# Designing an antibody Fv against UDP-3-O-(3-hydroxymyristoyl)glucosamine N-acyltransferase

The binder covers a surface made mostly of loops, where lysines, histidines and serines lie beside a proline-rich stretch. This surface belongs to UDP-3-O-(3-hydroxymyristoyl)glucosamine N-acyltransferase from a candidate division WOR-3 bacterium, and the sequence may represent just one domain. Every structure here is a prediction, and each verdict on binding comes from scoring a modelled interface, not from measurement.

Target: MGQGTKIDCLVHIGHNVKIGKNCIIIAQVGIGGSCKIGNSVILAGQVGVKDHIEIGDNSIVYAKSALFKSIPPNAKYSGIPARPHYEVLRVYSKIWHNAKQ

Starting Fv: VH: EVQLQESGPSLVKPSQTLSLTCSVTGDIDLVHRLSWIRKFPGNKLEYMGYIFDDGSKHYHPSLKSRISITRDTSKNQHYLQLSSVTTEDTATYYCANLNLGYWGEGTLVTVSA VL: DIVLTQSPATLSVTPGDSVSLSCRASQSIDYYLHWYQQKSHESPRLLIKYATYLHSGIPSRFSGSGSGTDFTLSINSVETEDFGMYFCQQSFDDTYTFGGGTKLEIK

The predicted pose of the binder on its target:
Amino acid sequence: MGQGTKIDCLVHIGHNVKIGKNCIIIAQVGIGGSCKIGNSVILAGQVGVKDHIEIGDNSIVYAKSALFKSIPPNAKYSGIPARPHYEVLRVYSKIWHNAKQ
Amino acid sequence: EVQLQESGPSLVKPSQTLSLTCSVTGDIDLVHRLSWIRKFPGNKLEYMGYIFDDGSKHYHPSLKSRISITRDTSKNQHYLQLSSVTTEDTATYYCANLNLGYWGEGTLVTVSA
Amino acid sequence: DIVLTQSPATLSVTPGDSVSLSCRASQSIDYYLHWYQQKSHESPRLLIKYATYLHSGIPSRFSGSGSGTDFTLSINSVETEDFGMYFCQQSFDDTYTFGGGTKLEIK
Repeated sequence: MGQGTKIDCLVHIGHNVKIGKNCIIIAQVGIGGSCKIGNSVILAGQVGVKDHIEIGDNSIVYAKSALFKSIPPNAKYSGIPARPHYEVLRVYSKIWHNAKQ
Repeated sequence: EVQLQESGPSLVKPSQTLSLTCSVTGDIDLVHRLSWIRKFPGNKLEYMGYIFDDGSKHYHPSLKSRISITRDTSKNQHYLQLSSVTTEDTATYYCANLNLGYWGEGTLVTVSA
Repeated sequence: DIVLTQSPATLSVTPGDSVSLSCRASQSIDYYLHWYQQKSHESPRLLIKYATYLHSGIPSRFSGSGSGTDFTLSINSVETEDFGMYFCQQSFDDTYTFGGGTKLEIK
């Protein structure tokens, strides 16, 4: 686990996980085994990370998201399964539009 | 930085087992996954499989019955075995960490009677 | 298996030209497409990850674009060291398929 990384309560870290420097791992995050978390990554509350994936440096995974695949550096992901954040927001906007019917 | 180097016999007879070693040096903690890839004559690349640092493995389905990938953590070495080879297995074999872009120099293995 | 089709098979250019190399996937692979260069007697060299992310140490004249099924590698002002083979490779599923390659050669 890298220098400056902060881990909140009730975080589960699987075996053989490598976490970089200056990460913020918020409460109730679960990280599967053999993951590699880069530097300056933010995993917001209740994020689930599948085993054997990599999270690129400076990436953010928003609360209650489930990450099933590796993601590039400087990425912002959300959802279940997690996708680029602004794609998710566009999809949610369409869902609520259709719900007015 | 990480250095990868393949080694092993350059000539293998049909029906035998091809056995190669990949030696990992440098910042070895960066290499959590080690993959084997081969390049056929005619510039076709084929992914063969990988092994993680926890020992879990994945093999390409077309090779699953003939391939074994193992490692020795004390020696920082990874091993490829491909059984029942034919002349169609003639290729340059690479070990690599695809995520970080580190590749060995490759070793040509010829399968010939 | 997911099939990656690269075109053209061969591209002959003069140094200074700008070029685009195509990679088409047989199904959507989202952003999980990577580009490699391989010169004669050398190992593959990673250029682009996740369709658009330039790998560390790669000159800025290389760029990638696309998502889904259609991807492009662009080289702005080809230099003499750029001639060689170019391969795309997907990591969307566990078969990690490579494309057949494009040969970039001097005209």

H: and L: mark the binder's heavy and light chains, and residues without a prefix belong to the target. Numbering is sequential along each chain. Each mutant is built on, and compared with, the working design: the best so far.

At the start, the heavy chain meets target N16, K18, S34, K36, H52 and E54. The light chain covers K69 through P72 and reaches R83, P84 and E87.

## H:D54L/H:L100Q

What happens when leucine enters CDR-H2 and glutamine enters CDR-H3? The pair is predicted to be severely damaging. H:D54 hydrogen-bonds to target S34 and H52, whereas H:L100 only grazes K36. The mutant cannot be placed reliably, so its contacts are unknown. Leucine's side chain cannot make the aspartate's bonds, a plausible cause, though either mutation could contribute.

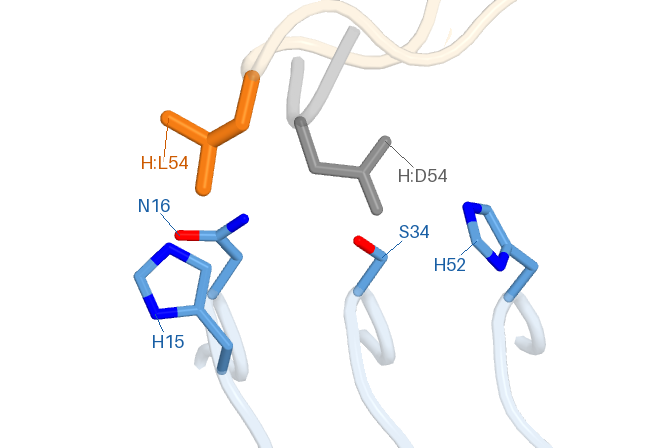
H:D54L beside target H15, N16, S34 and H52, with the old side chain gray, the new one orange and target residues blue. Dashes in these pictures mark polar contacts in a single prediction; the description keeps to bonds found in a majority of the models.

## H:S56Y/H:N99S

How do a larger residue in CDR-H2 and a smaller one in CDR-H3 fare? The modelled interaction gets stronger, and this becomes the working design. H:Y56 packs against target H52, replacing the serine's hydrogen bond. H:S99 keeps the asparagine's hydrogen bond to E54 without its packing. A ring may suit the flat histidine better than a small hydroxyl does, but the credit belongs to the pair.

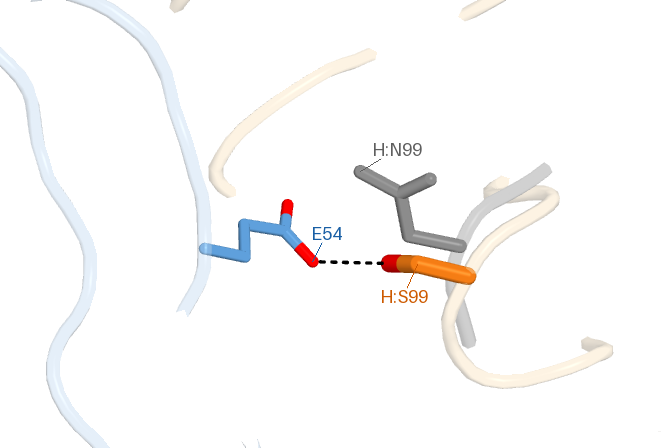
H:N99S next to target E54.

## H:D29E/L:A51V

Does it matter if side chains in CDR-H1 and CDR-L2 grow a little? Both changes are predicted to be tolerated, with no real gain, so neither is kept. Neither position holds a steady target contact before or after, which probably explains the indifference. Elsewhere, H:H32 gains packing against target E54.

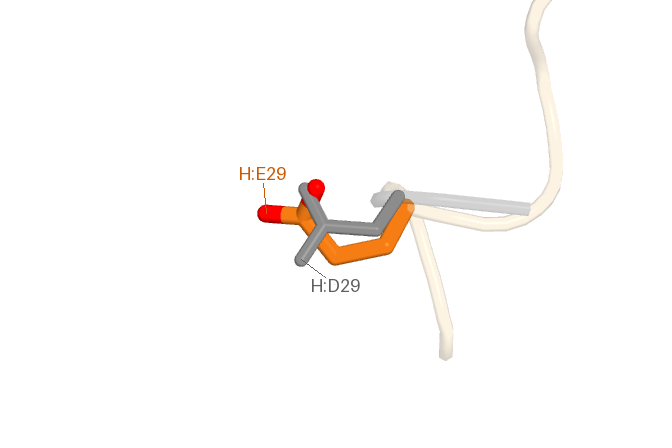
H:D29E, with no target residue close enough to draw.

## H:H32V/H:D54N

What follows from valine in CDR-H1 and asparagine in CDR-H2? The predicted effect is strongly negative. In the working design, H:H32 rests on target S34 and hydrogen-bonds to its backbone, while H:D54 bonds to S34 and H52. No dependable arrangement emerges for the mutant. Valine lacks a polar side chain and asparagine lacks the charge, so the pair may undermine the hold on S34 from two sides.

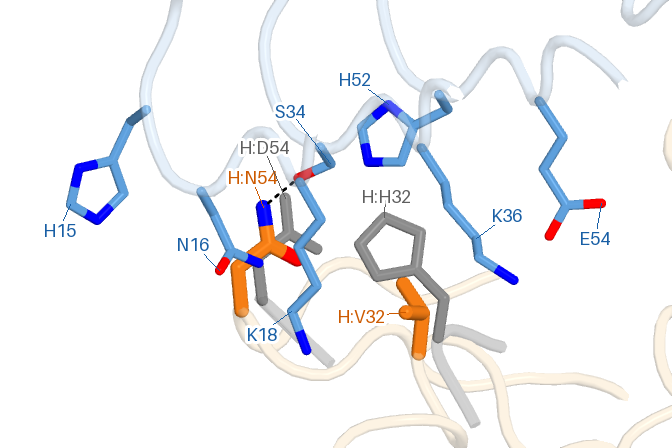
H:H32V/H:D54N among target H15, N16, K18, S34, K36, H52 and E54.

## H:L30W/H:H58G

What do tryptophan in CDR-H1 and glycine in CDR-H2 bring? They are predicted to be advantageous, and both are carried forward. H:L30 only brushes target K36, but H:W30 packs against both K18 and K36. A broad ring suits the long hydrocarbon stems of lysines and may explain the gain. Position H:58 has no steady contact either way, though glycine could act indirectly.

Nearby, H:D53 trades its hydrogen bond to N16 for packing and gains a bond to S34. H:H32 picks up packing on E54, while L:Y31 loses it on P84.

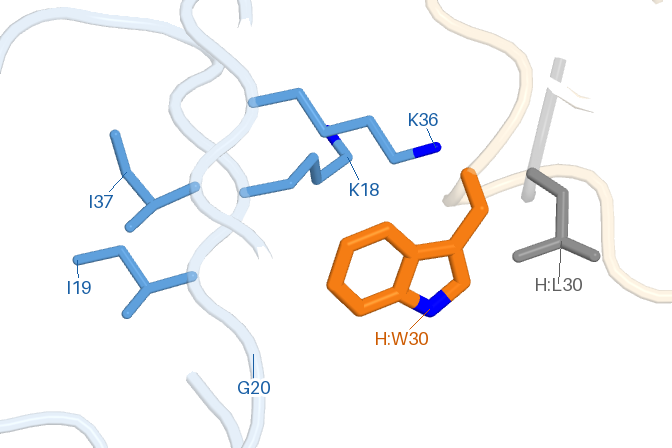
H:L30W beside target K18, I19, G20, K36 and I37.

## H:W30Q/H:F52T

How does the design respond when two heavy-chain rings become polar side chains? It is far inferior by the score. H:W30 lies against target K18 and K36, and H:F52 against H52. With glutamine and threonine, the model finds no convincing placement. Reduced packing at both patches is a likely reason, but their shares cannot be separated.

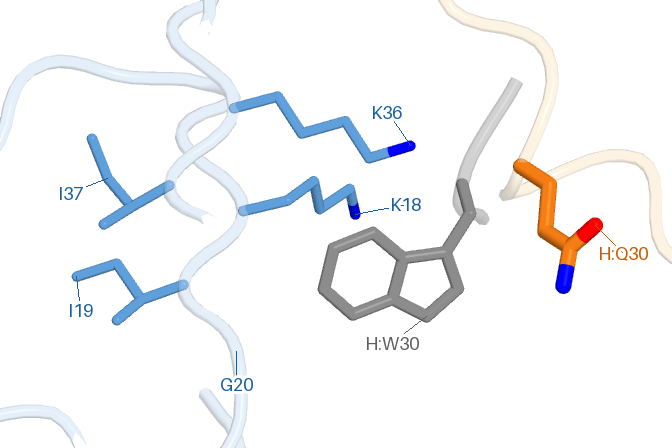
H:W30Q beside target K18, I19, G20, K36 and I37.

## H:F52L/L:Y32F

What about leucine in CDR-H2 with phenylalanine in CDR-L1? The modelled interaction gets much weaker. H:F52 packs against target H52, and L:Y32 both leans on K69 and hydrogen-bonds to the S70 backbone. The mutant's position is too uncertain to assign contacts. These conservative changes remove a flat ring and a hydroxyl, and either feature may be important.

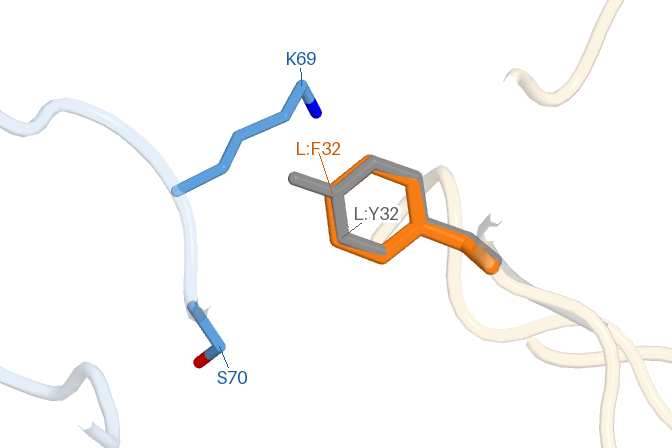
L:Y32F near target K69 and S70, with the mutant overlaid on the working design's pose.

## H:Y56F/L:Y32A

What results from trimming tyrosines in CDR-H2 and CDR-L1? The combination is predicted to be highly damaging, and again no reliable complex emerges. Phenylalanine retains the kind of ring that H:Y56 sets against target H52. Alanine offers neither the ring nor the hydroxyl that L:Y32 presents to K69 and S70. That makes L:Y32A the likelier culprit, though it is not tested alone.

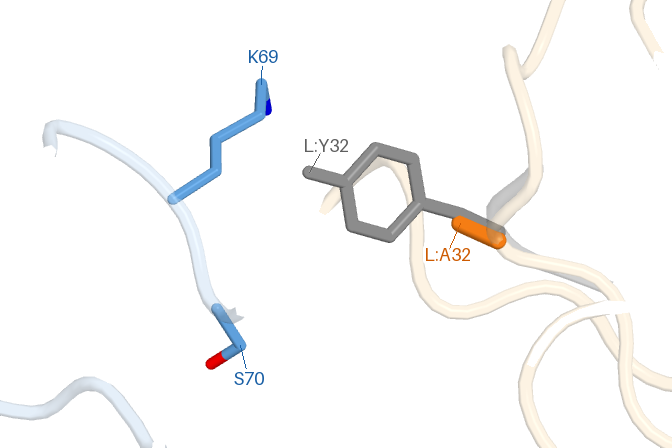
L:Y32A near target K69 and S70, with the mutant overlaid on the working design's pose.

## H:S99A/L:D30N

How do alanine in CDR-H3 and asparagine in CDR-L1 compare with the current residues? The predicted effect is sharply negative. H:S99 hydrogen-bonds to target E54, and L:D30 forms a salt bridge with R83. The mutant has no trustworthy placement. Alanine cannot donate that bond and asparagine has no charge to pair with arginine, so either loss could be responsible.

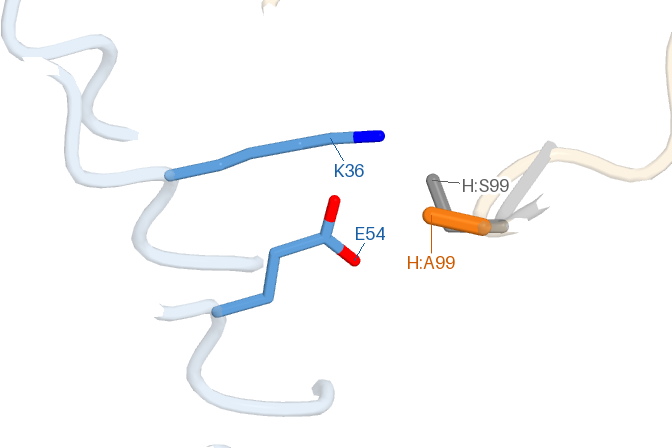
H:S99A near target K36 and E54, with the mutant overlaid on the working design's pose.

## H:D29T/H:Y56W

What changes with threonine in CDR-H1 and tryptophan in CDR-H2? The score is essentially level, so the working design stays. Both residues at H:29 merely skim target K18, and H:W56 packs against H52 as tyrosine does, suggesting that either ring serves.

Other shifts may cancel out. H:W30 gains I19 and G20 and L:Y31 regains P84, while H:D53 loses its packing on N16 and L:Y53 loses its packing and backbone hydrogen bond at P73.

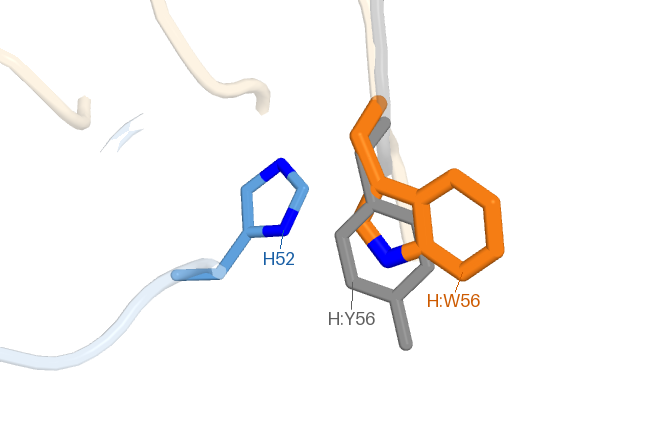
H:Y56W next to target H52.

## H:D54Q/L:Y53F

What is the effect of glutamine in CDR-H2 and phenylalanine in CDR-L2? This mutant is greatly inferior by the score. H:D54 nestles against target H15 and H52 and bonds to S34 and H52. L:Y53 covers P72 and P73 and bonds to the P73 backbone. The model cannot settle on a pose for the mutant. Losing the short carboxylate, the hydroxyl or both may be the cause.

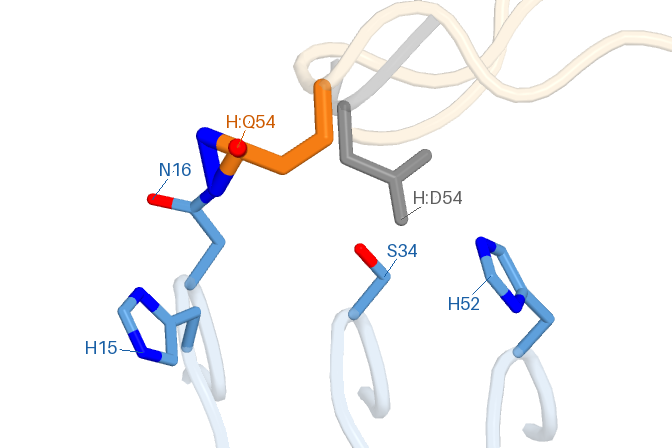
H:D54Q beside target H15, N16, S34 and H52.

## H:L100G/L:F92Y

How does the design take glycine in CDR-H3 and tyrosine in CDR-L3? The predicted effect is positive, and both mutations join the working design. L:Y92 keeps the backbone hydrogen bond to target K69 and adds packing against it. H:G100 gives up only a glancing contact with K36, while H:W30 loses its packing on K18. A closer fit at K69 or a more adaptable CDR-H3 could explain the gain.

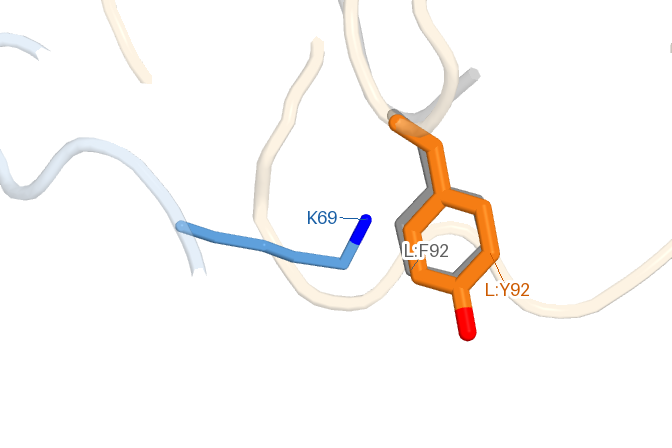
L:F92Y next to target K69.

## H:D54Q/H:Y56N

What do two amides do in CDR-H2? The modelled interaction becomes far weaker. H:Q54 still rests on target H52 but loses the aspartate's packing on H15 and its bonds to S34 and H52. H:N56 has no lasting contact where tyrosine packed against H52.

H:D53 leaves N16 and bonds to H52, H:W30 regains K18, and L:K49 forms a salt bridge with E54. These additions apparently cannot make up for the losses around H52.

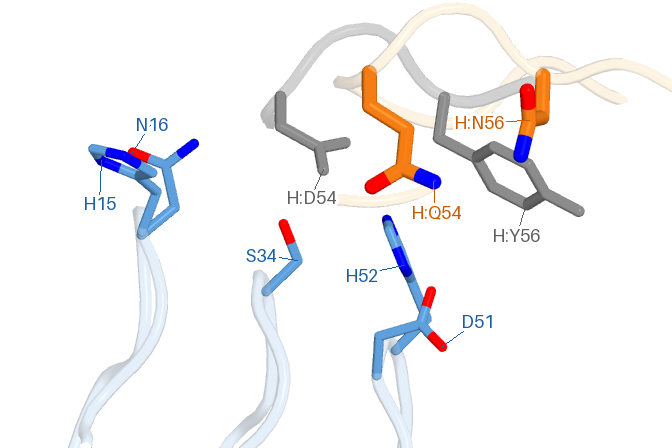
H:D54Q/H:Y56N among target H15, N16, S34, D51 and H52.

## H:D54E/H:S99W

Where do glutamate in CDR-H2 and tryptophan in CDR-H3 lead? The pair is predicted to be damaging and is not kept. H:E54 preserves the hydrogen bonds to target S34 and H52 but loses packing on H15 and H52. H:W99 lies against K36 and E54 in place of serine's bond to E54. H:H32 gains packing on K18, and H:D53 loses its bond to S34. Added bulk seems a poor substitute for close polar contacts.

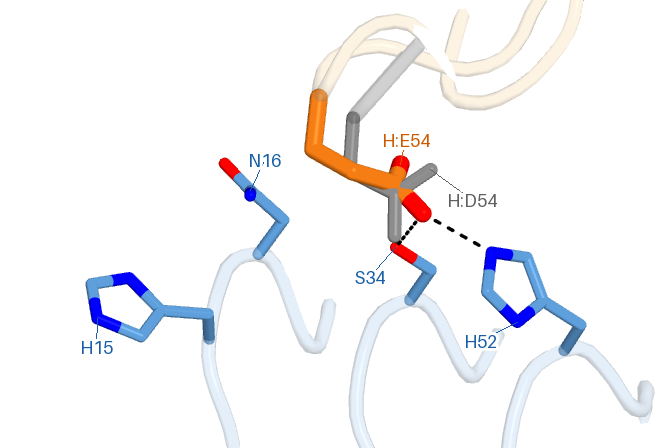
H:D54E beside target H15, N16, S34 and H52.

## H:D53E/H:D54E

What if both neighboring CDR-H2 aspartates lengthen by one carbon? The mutant is inferior by the score and is set aside. H:E53 keeps the salt bridge with target K18 but loses packing on N16 and the bond to S34. H:E54 again holds its hydrogen bonds while losing its packing. Since the charges are unchanged, side-chain length appears to matter too.

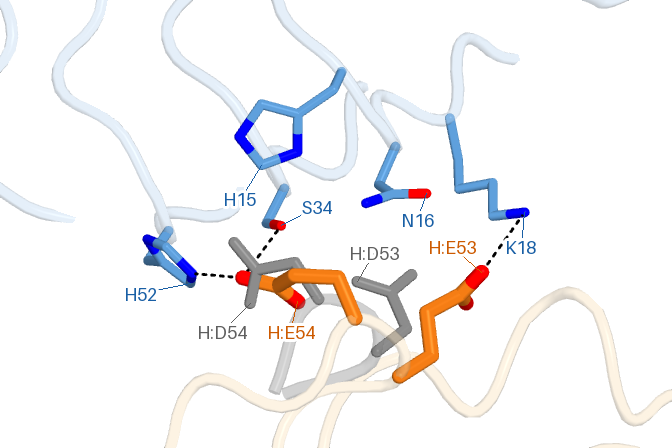
H:D53E/H:D54E among target H15, N16, K18, S34 and H52.

## What this target wants from a binder

The best design carries H:L30W/H:S56Y/H:H58G/H:N99S/H:L100G/L:F92Y. It is far superior to the start by the score, although its predicted interface is only moderately confident.

Final Fv: VH: EVQLQESGPSLVKPSQTLSLTCSVTGDIDWVHRLSWIRKFPGNKLEYMGYIFDDGYKGYHPSLKSRISITRDTSKNQHYLQLSSVTTEDTATYYCANLSGGYWGEGTLVTVSA VL: DIVLTQSPATLSVTPGDSVSLSCRASQSIDYYLHWYQQKSHESPRLLIKYATYLHSGIPSRFSGSGSGTDFTLSINSVETEDFGMYFCQQSYDDTYTFGGGTKLEIK

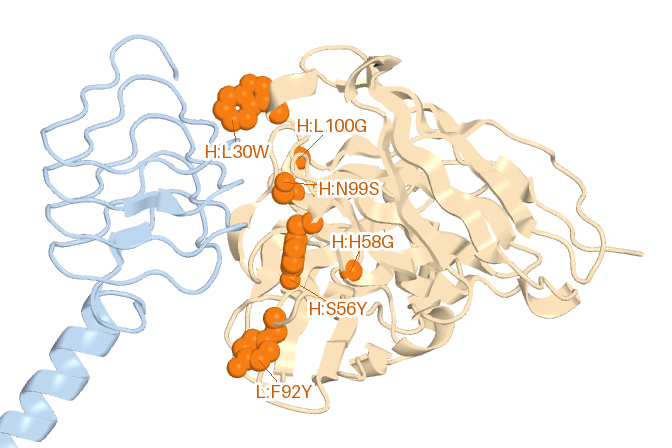
The final complex, with the target pale blue, the binder pale orange and side chains that differ from the start as orange spheres.

Because the mutations come in pairs, preferences at single positions are inferences. The predictions favor short acids in CDR-H2: H:D53 for target N16, K18 and S34, and H:D54 for H15, S34 and H52. Every mutant replacing H:D54 scores lower, with the glutamate versions suffering least. Target H52 also appears to want aromatic neighbors, namely H:F52 and tyrosine or tryptophan at H:56. H:W30 and H:H32 cover K36, and a small hydrogen-bond donor at H:99 suits target E54.

On the light chain, the models favor tyrosines. L:Y32 and L:Y92 hold K69, with L:Y32 also bonding to the S70 backbone. L:Y31, L:Y50 and L:Y53 spread over I71, P72, P73 and Y77.

Positions H:29 and L:51 look permissive, and glycine is accommodated at H:58 and H:100. The predictions argue against lengthening or neutralizing the CDR-H2 aspartates, removing the rings around target H52, or stripping the hydroxyls from L:Y32 and H:S99.